The target is the DNA-binding protein G5P, and the binder is a 124-residue nanobody. The site spans several strands, neighbouring loops and a little helix, mixing charged, polar and aromatic side chains.

Target sequence: MSVKVTVLKNEIDERGGSFKNDAGDNVEYTTRKQKAKLETGGFAYPFDVRLDKGQPGYPEGEYELDIESMLQVNKGVASLSKFTVLRPLHKAAPRAATP

Starting nanobody: EVQLLESGGGEVQPGGSLRLSCAASGFTVSLNRMSWYRQAPGKQREWVSTIQVAGSTFYAESVKGRFTISRDNAKNTLYLQMSSLRAEDTAVYYCAKRNDNDDVDNDSDDNNYWGQGTLVTVKP

The two are predicted to dock like this:
Amino acid sequence: MSVKVTVLKNEIDERGGSFKNDAGDNVEYTTRKQKAKLETGGFAYPFDVRLDKGQPGYPEGEYELDIESMLQVNKGVASLSKFTVLRPLHKAAPRAATP
Amino acid sequence: EVQLLESGGGEVQPGGSLRLSCAASGFTVSLNRMSWYRQAPGKQREWVSTIQVAGSTFYAESVKGRFTISRDNAKNTLYLQMSSLRAEDTAVYYCAKRNDNDDVDNDSDDNNYWGQGTLVTVKP
Repeated sequence: MSVKVTVLKNEIDERGGSFKNDAGDNVEYTTRKQKAKLETGGFAYPFDVRLDKGQPGYPEGEYELDIESMLQVNKGVASLSKFTVLRPLHKAAPRAATP
Repeated sequence: EVQLLESGGGEVQPGGSLRLSCAASGFTVSLNRMSWYRQAPGKQREWVSTIQVAGSTFYAESVKGRFTISRDNAKNTLYLQMSSLRAEDTAVYYCAKRNDNDDVDNDSDDNNYWGQGTLVTVKP
């Protein structure tokens, strides 16, 4: 079963900030996101495509969520990366010759 | 226990090449997002390159086309191949792995395990 993600805007919403950690140091952070829609089980959800540092944005369009590429394993425990990985939606339908 | 040990730094002429290594233990490099950072004297640590679990690679604009991140799964080792080195590449280079015990949902550099670093000096 695939999870479909539609990237709604080419634009990357990049935000930065800082906070003090438990040691009192200023820690800077950056988030880079594209607005999207996630569809699974017949429902659609607002979704943010989280981009890594230096990662180019995805063009607007339809994709599959590449869950396998997001998997991380540490000390035997699986989790998903917060950085979204998308692949182009696979096209299996035959091309129509006439309307 | 997560441990990261960088090596391969040294002194090199402008235009030269070096390959940095990061030997990892306590986790599997190929199953984790891995990064290189660097810190020049008197400057903030800056991101250099990332390799994602699936193998996608990204680079800071200042090193794109000159540096290549890679990994050797059999040796559990991360590499940074540096070429066309310039004076501004002089820095201590750090290998980094994200700390999965952190519940902060941001891309903070404070969320990494770090090695001790390896010094790269590019001299005229």

All structures here, and all verdicts on whether binding rises, falls or holds, come from computation rather than measurement. Numbering is sequential along each chain, not by an antibody scheme. Each step makes replacements in the template, the best nanobody so far, and is compared with it.

The first step, F58->S in CDR2, makes the modelled interaction much weaker. The phenylalanine lies against target loop residues D52, G54, Q55 and P56. Serine probably cannot cover that surface, although the variant has no reliable pose to confirm this.

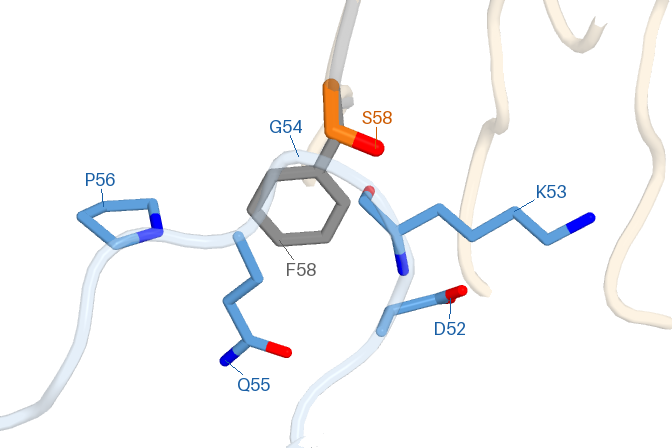
F58->S laid onto the earlier pose beside target D52 to P56, with the old side chain gray, the new one orange and target residues blue. Each close-up shows one of several predicted models, with close polar atoms joined by dashes; a bond that most other predictions lack is treated as absent in the text.

With F27->I and R33->K together in CDR1, computed binding goes down. F27 only grazes target N74, whereas R33 forms a salt bridge with target D52 and rests against target F83. Lysine keeps the charge but lacks arginine's flat guanidinium group. That may matter, but the variant's pose is uncertain and neither replacement is isolated.

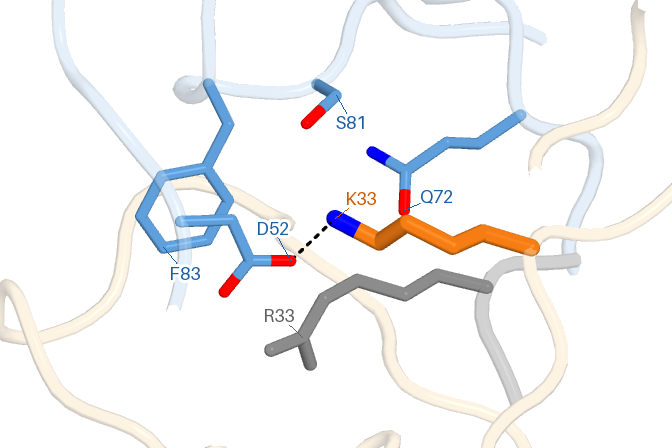
R33->K near target D52, Q72, S81 and F83.

Y59->A in CDR2 leaves predicted binding about the same. Neither side chain makes a lasting contact with the target, which probably explains the indifference. The template keeps Y59.

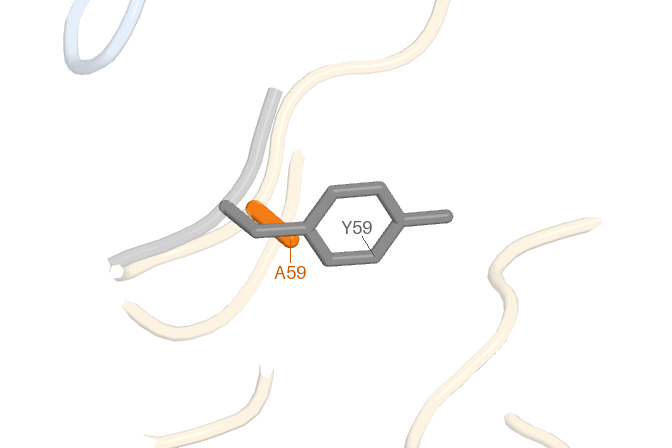
Y59->A, with no target residue close enough to draw.

Pairing N106->Y with S108->N in CDR3 has little effect on the modelled interaction. N106 touches target Y29 and hydrogen-bonds through its backbone to target K82; tyrosine loses that bond but meets both F19 and Y29 of the target. Position 108 only brushes the strand around target V27 in either form. Neither replacement is kept.

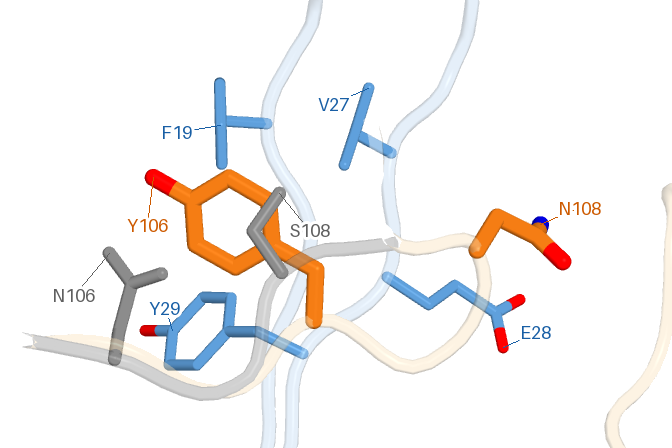
N106->Y and S108->N near target F19, V27, E28 and Y29, with the old binder laid onto the new pose.

L31->R in CDR1 is predicted to stabilize the complex. Leucine rests on target V73, while arginine hydrogen-bonds to the backbone of target L71. A long hydrogen-bond donor seems to suit this strand, even though binder K97 loses its bond to target N74. This variant becomes the template.

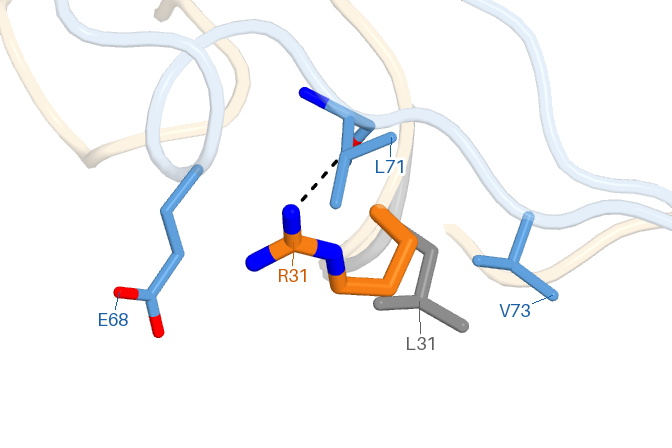
L31->R beside target E68, L71 and V73.

Combining R33->S in CDR1 with N106->G in CDR3 is expected to hurt. Serine gives up the salt bridge to target D52 and the contact with target F83, although binder R98 takes up both. Position 106 hardly reaches the target before or after, but glycine could loosen the loop, so either replacement may contribute.

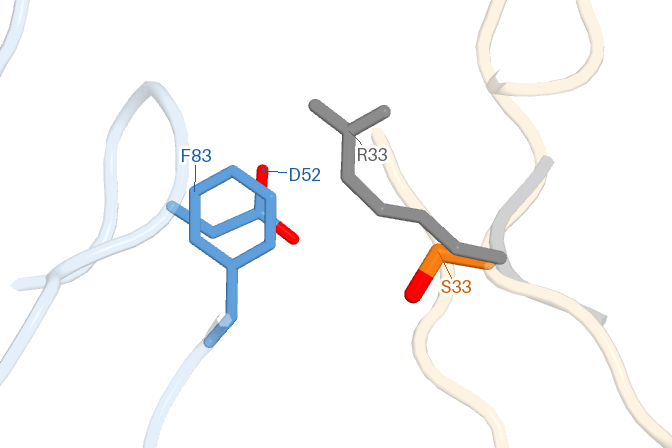
R33->S beside target D52 and F83.

When N106->Y is made alone, computed binding goes up. In this template the asparagine merely skims target R50, whereas tyrosine settles against target Y29. Binder D105 also gains a salt bridge to target K33, and binder D107 a backbone hydrogen bond with target T30, suggesting that the aromatic contact helps seat CDR3. The earlier neutral pairing had both N108 and L31, and either might have masked the benefit. Y106 joins the template.

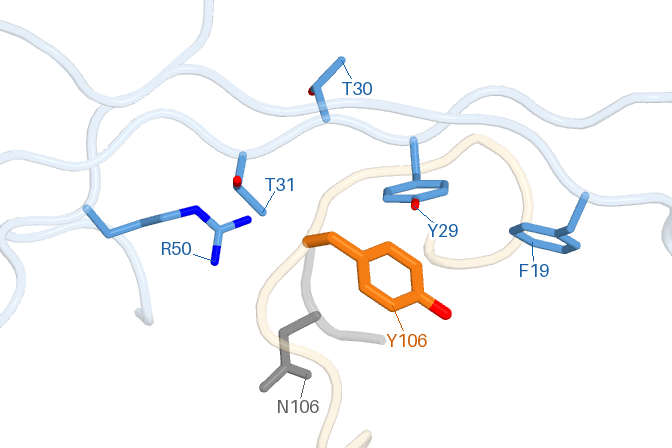
N106->Y near target F19, Y29, T30 and R50, with the old binder laid onto the new pose.

The reversal R31->L is predicted to bind far more weakly. Arginine here hydrogen-bonds to the backbone of target E68 and L71, which leucine's hydrocarbon side chain cannot do; it only grazes target Q72 and V73. Binder V53 also loses its packing, and new CDR3 contacts apparently do not compensate. R31 stays.

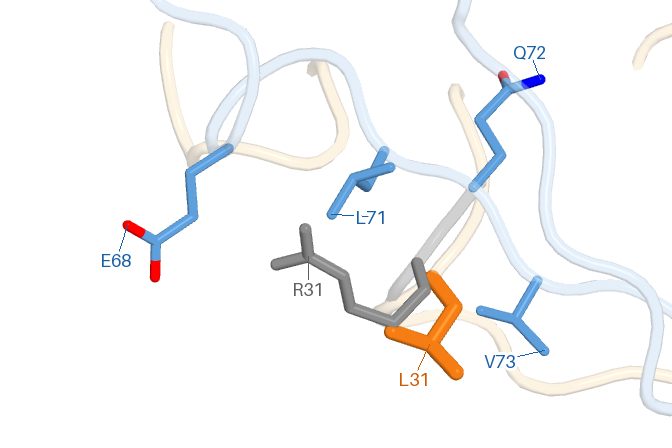
R31->L near target E68, L71, Q72 and V73.

With R33->S on its own, the modelled interaction gets much weaker. A hydrogen bond to target D52 replaces the salt bridge, and the contact with target F83 disappears. Binder N32 and Q52 lose their hydrogen bonds to target N74 and D52, respectively. The disturbance seems to spread beyond one side chain, even with binder R98 pairing with target D52.

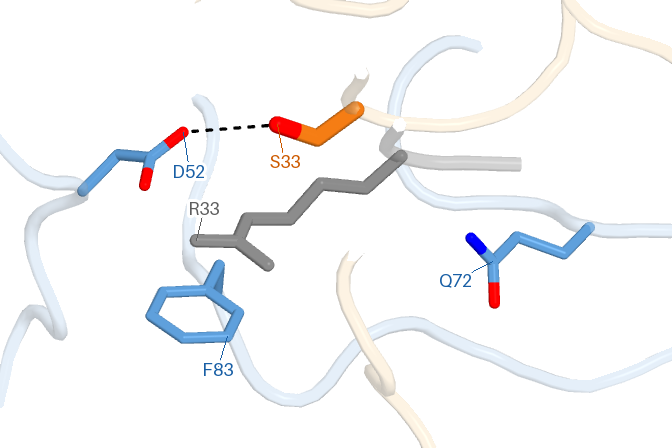
R33->S beside target D52, Q72 and F83.

T50->K in CDR2 sends computed binding sharply down. Threonine lies just within reach of target D52, so a positive charge might look attractive, but the variant cannot be placed with confidence. Lysine may be too long for the space, though no contacts establish this.

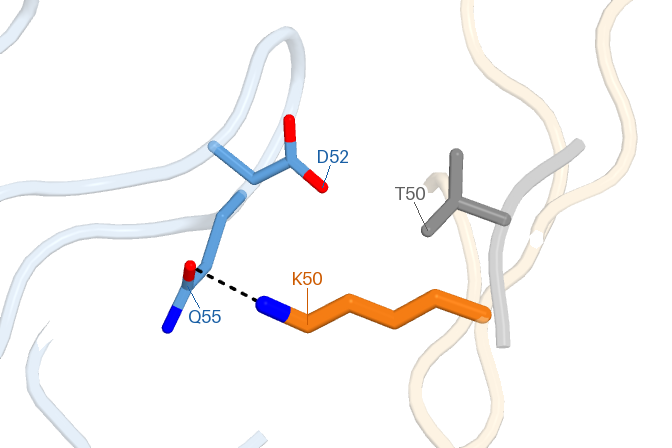
T50->K near target D52 and Q55.

R33->Y in CDR1, together with D110->E in CDR3, is predicted to destabilize the complex. Tyrosine lies against target S81 and F83 but cannot form the salt bridge to target D52, which passes to binder R98. Either acid at 110 touches target V27. The contacts change more at 33, but this step cannot separate the two replacements.

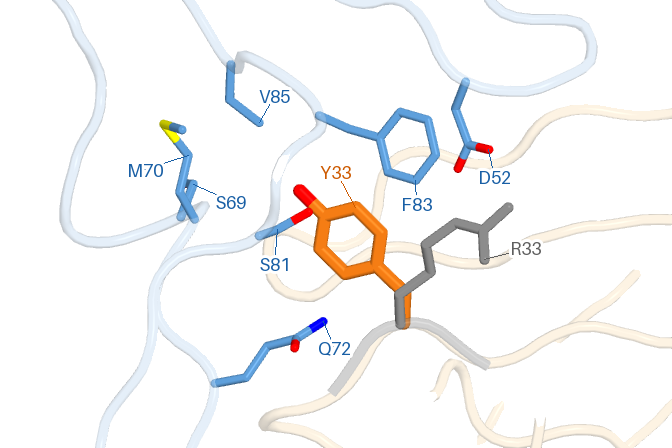
R33->Y among target residues including D52, Q72, S81 and F83.

Repeated on the current template, F58->S is expected to hurt badly. Serine hydrogen-bonds to the backbone of target K53 and still touches target G54, but loses the ring's contacts with target D52, Q55 and P56. The polar bond appears a poor exchange for broad packing.

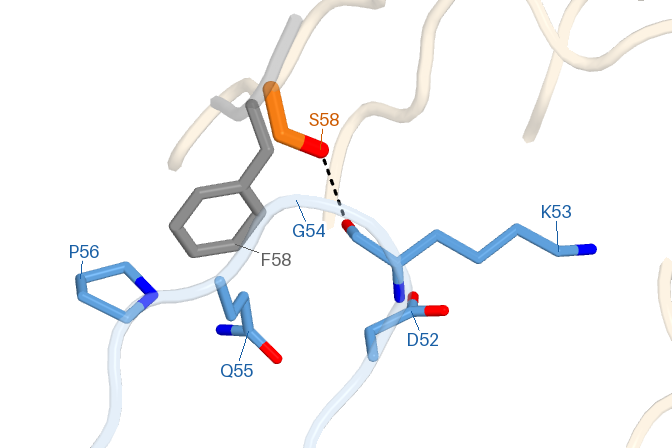
F58->S against the target loop from D52 to P56.

With R33->N in CDR1 and A54->G in CDR2, the modelled interaction gets stronger. Asparagine leaves target D52 and F83 and hydrogen-bonds to target S81, while glycine largely gives up alanine's contact with target S69. In CDR3, R98 pairs with target D52, K97 bonds to target N74, and D100 makes a backbone hydrogen bond with target K82.

The R98 bridge also appears in weaker variants, so it cannot be the whole explanation. The wider polar network may be responsible, and neither replacement can be credited alone. Both enter the template.

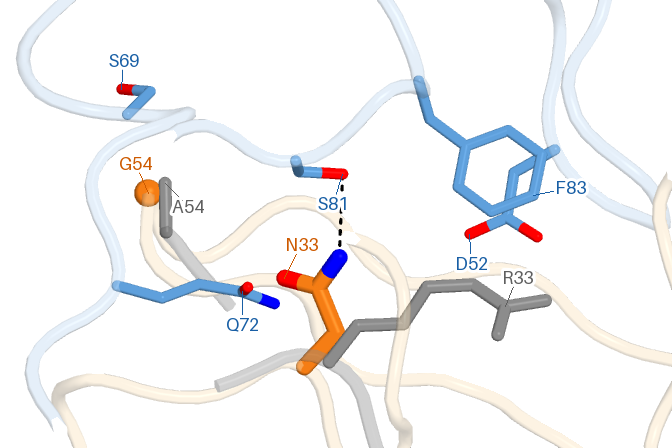
R33->N and A54->G near target D52, S69, Q72, S81 and F83.

Computed binding holds roughly steady with N101->H and Y106->H in CDR3. H101 loses asparagine's hydrogen bond to target S79, and binder D102 loses its salt bridge to target K82. H106 preserves tyrosine's contacts with target F19 and Y29, suggesting that another ring can serve here. The template is unchanged.

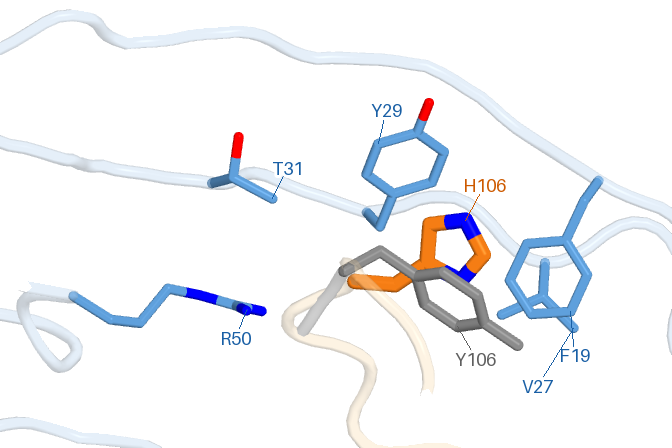
Y106->H near target F19, V27, Y29, T31 and R50.

A variant carrying T50->I in CDR2 and R98->T in CDR3 is predicted to bind much more weakly. Position 50 remains in marginal contact, but threonine at 98 loses the salt bridge to target D52, and the bonds from binder K97 and D100 go too. Losing the charge pair is a plausible cause, although isoleucine may share the blame.

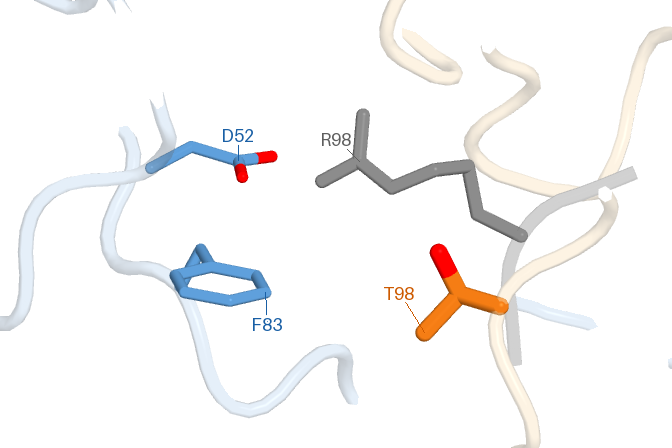
R98->T beside target D52 and F83.

F58->V in CDR2 is predicted to destabilize the complex severely. Phenylalanine covers target G54, Q55 and P56, while the valine variant yields no trustworthy pose. Taken with the serine results, this suggests that the loop needs a broad side chain, and that hydrophobicity alone is insufficient.

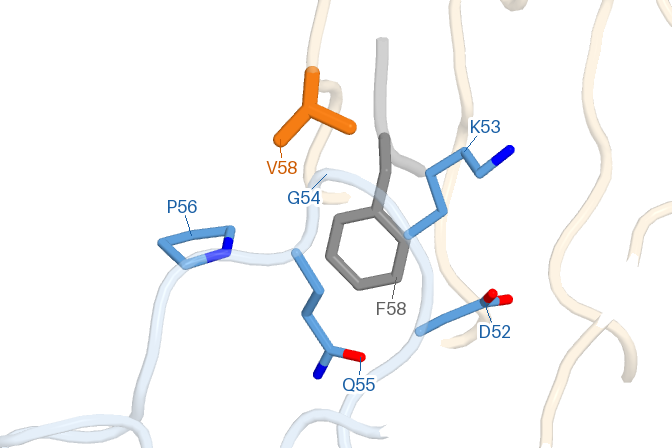
F58->V beside target D52 to P56.

After D100->S in CDR3, computed binding goes down steeply. Serine keeps the backbone bond with target K82 and the contact with target S81, and adds a hydrogen bond to target Q72, but no longer touches target F83. Bonds from binder Q52, K97 and N101 to target D52, N74 and S79, respectively, are also lost. Aspartate may therefore help organize its neighbours.

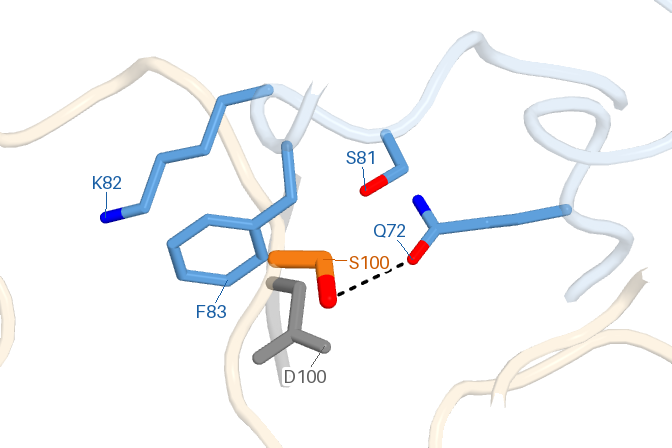
D100->S near target Q72, S81, K82 and F83.

D102->Y in CDR3 makes no clear difference to predicted binding. The salt bridge with target K82 gives way to packing along target L80, S81 and K82 and a hydrogen bond to that lysine's backbone. The exchange appears roughly even, and the template keeps D102.

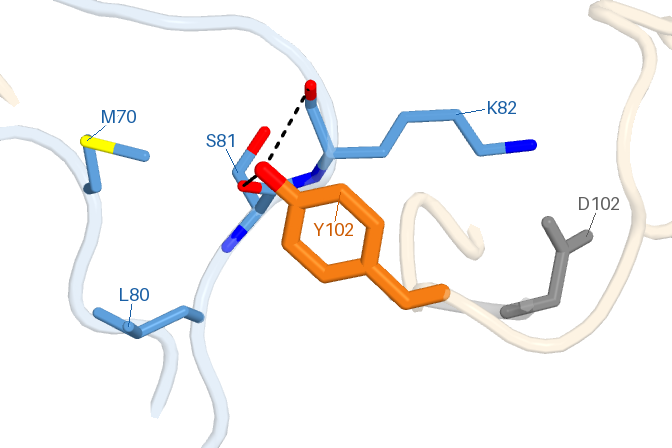
D102->Y near target M70, L80, S81 and K82.

The best design overall carries L31->R, R33->N, A54->G and N106->Y. It has a confidently modelled interface and is predicted to bind far more tightly than the start.

Final nanobody: EVQLLESGGGEVQPGGSLRLSCAASGFTVSRNNMSWYRQAPGKQREWVSTIQVGGSTFYAESVKGRFTISRDNAKNTLYLQMSSLRAEDTAVYYCAKRNDNDDVDYDSDDNNYWGQGTLVTVKP

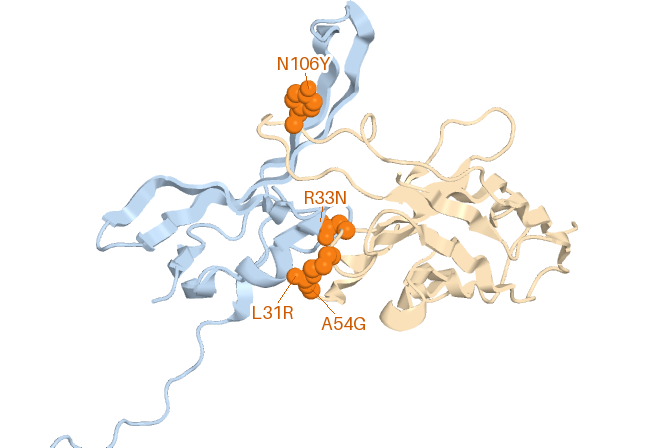
The whole final complex, with the target pale blue, the binder pale orange and side chains that differ from the start as orange spheres.

Against this target, the predictions favor aromatic contacts combined with a polar network. Binder position 58 does best with phenylalanine across target G54 to P56, and position 106 suits a ring against target F19 and Y29, either tyrosine or possibly histidine. Position 31 favors arginine, which can donate a hydrogen bond to the target backbone at L71.

Target D52 has an arginine partner in the successive templates, first binder R33 and then R98, with N33 and G54 favored as a pair. In CDR3, the models prefer aspartate at 100 and place D105, D107 and D109 against target lysines and arginine, although those acids are not tested by replacement. Binder positions 59 and 102 tolerate the changes tried.

The predictions argue against small side chains at binder position 58, leucine at 31, serine at 33 or 100, lysine at 50, and combinations that leave target D52 without a positive partner.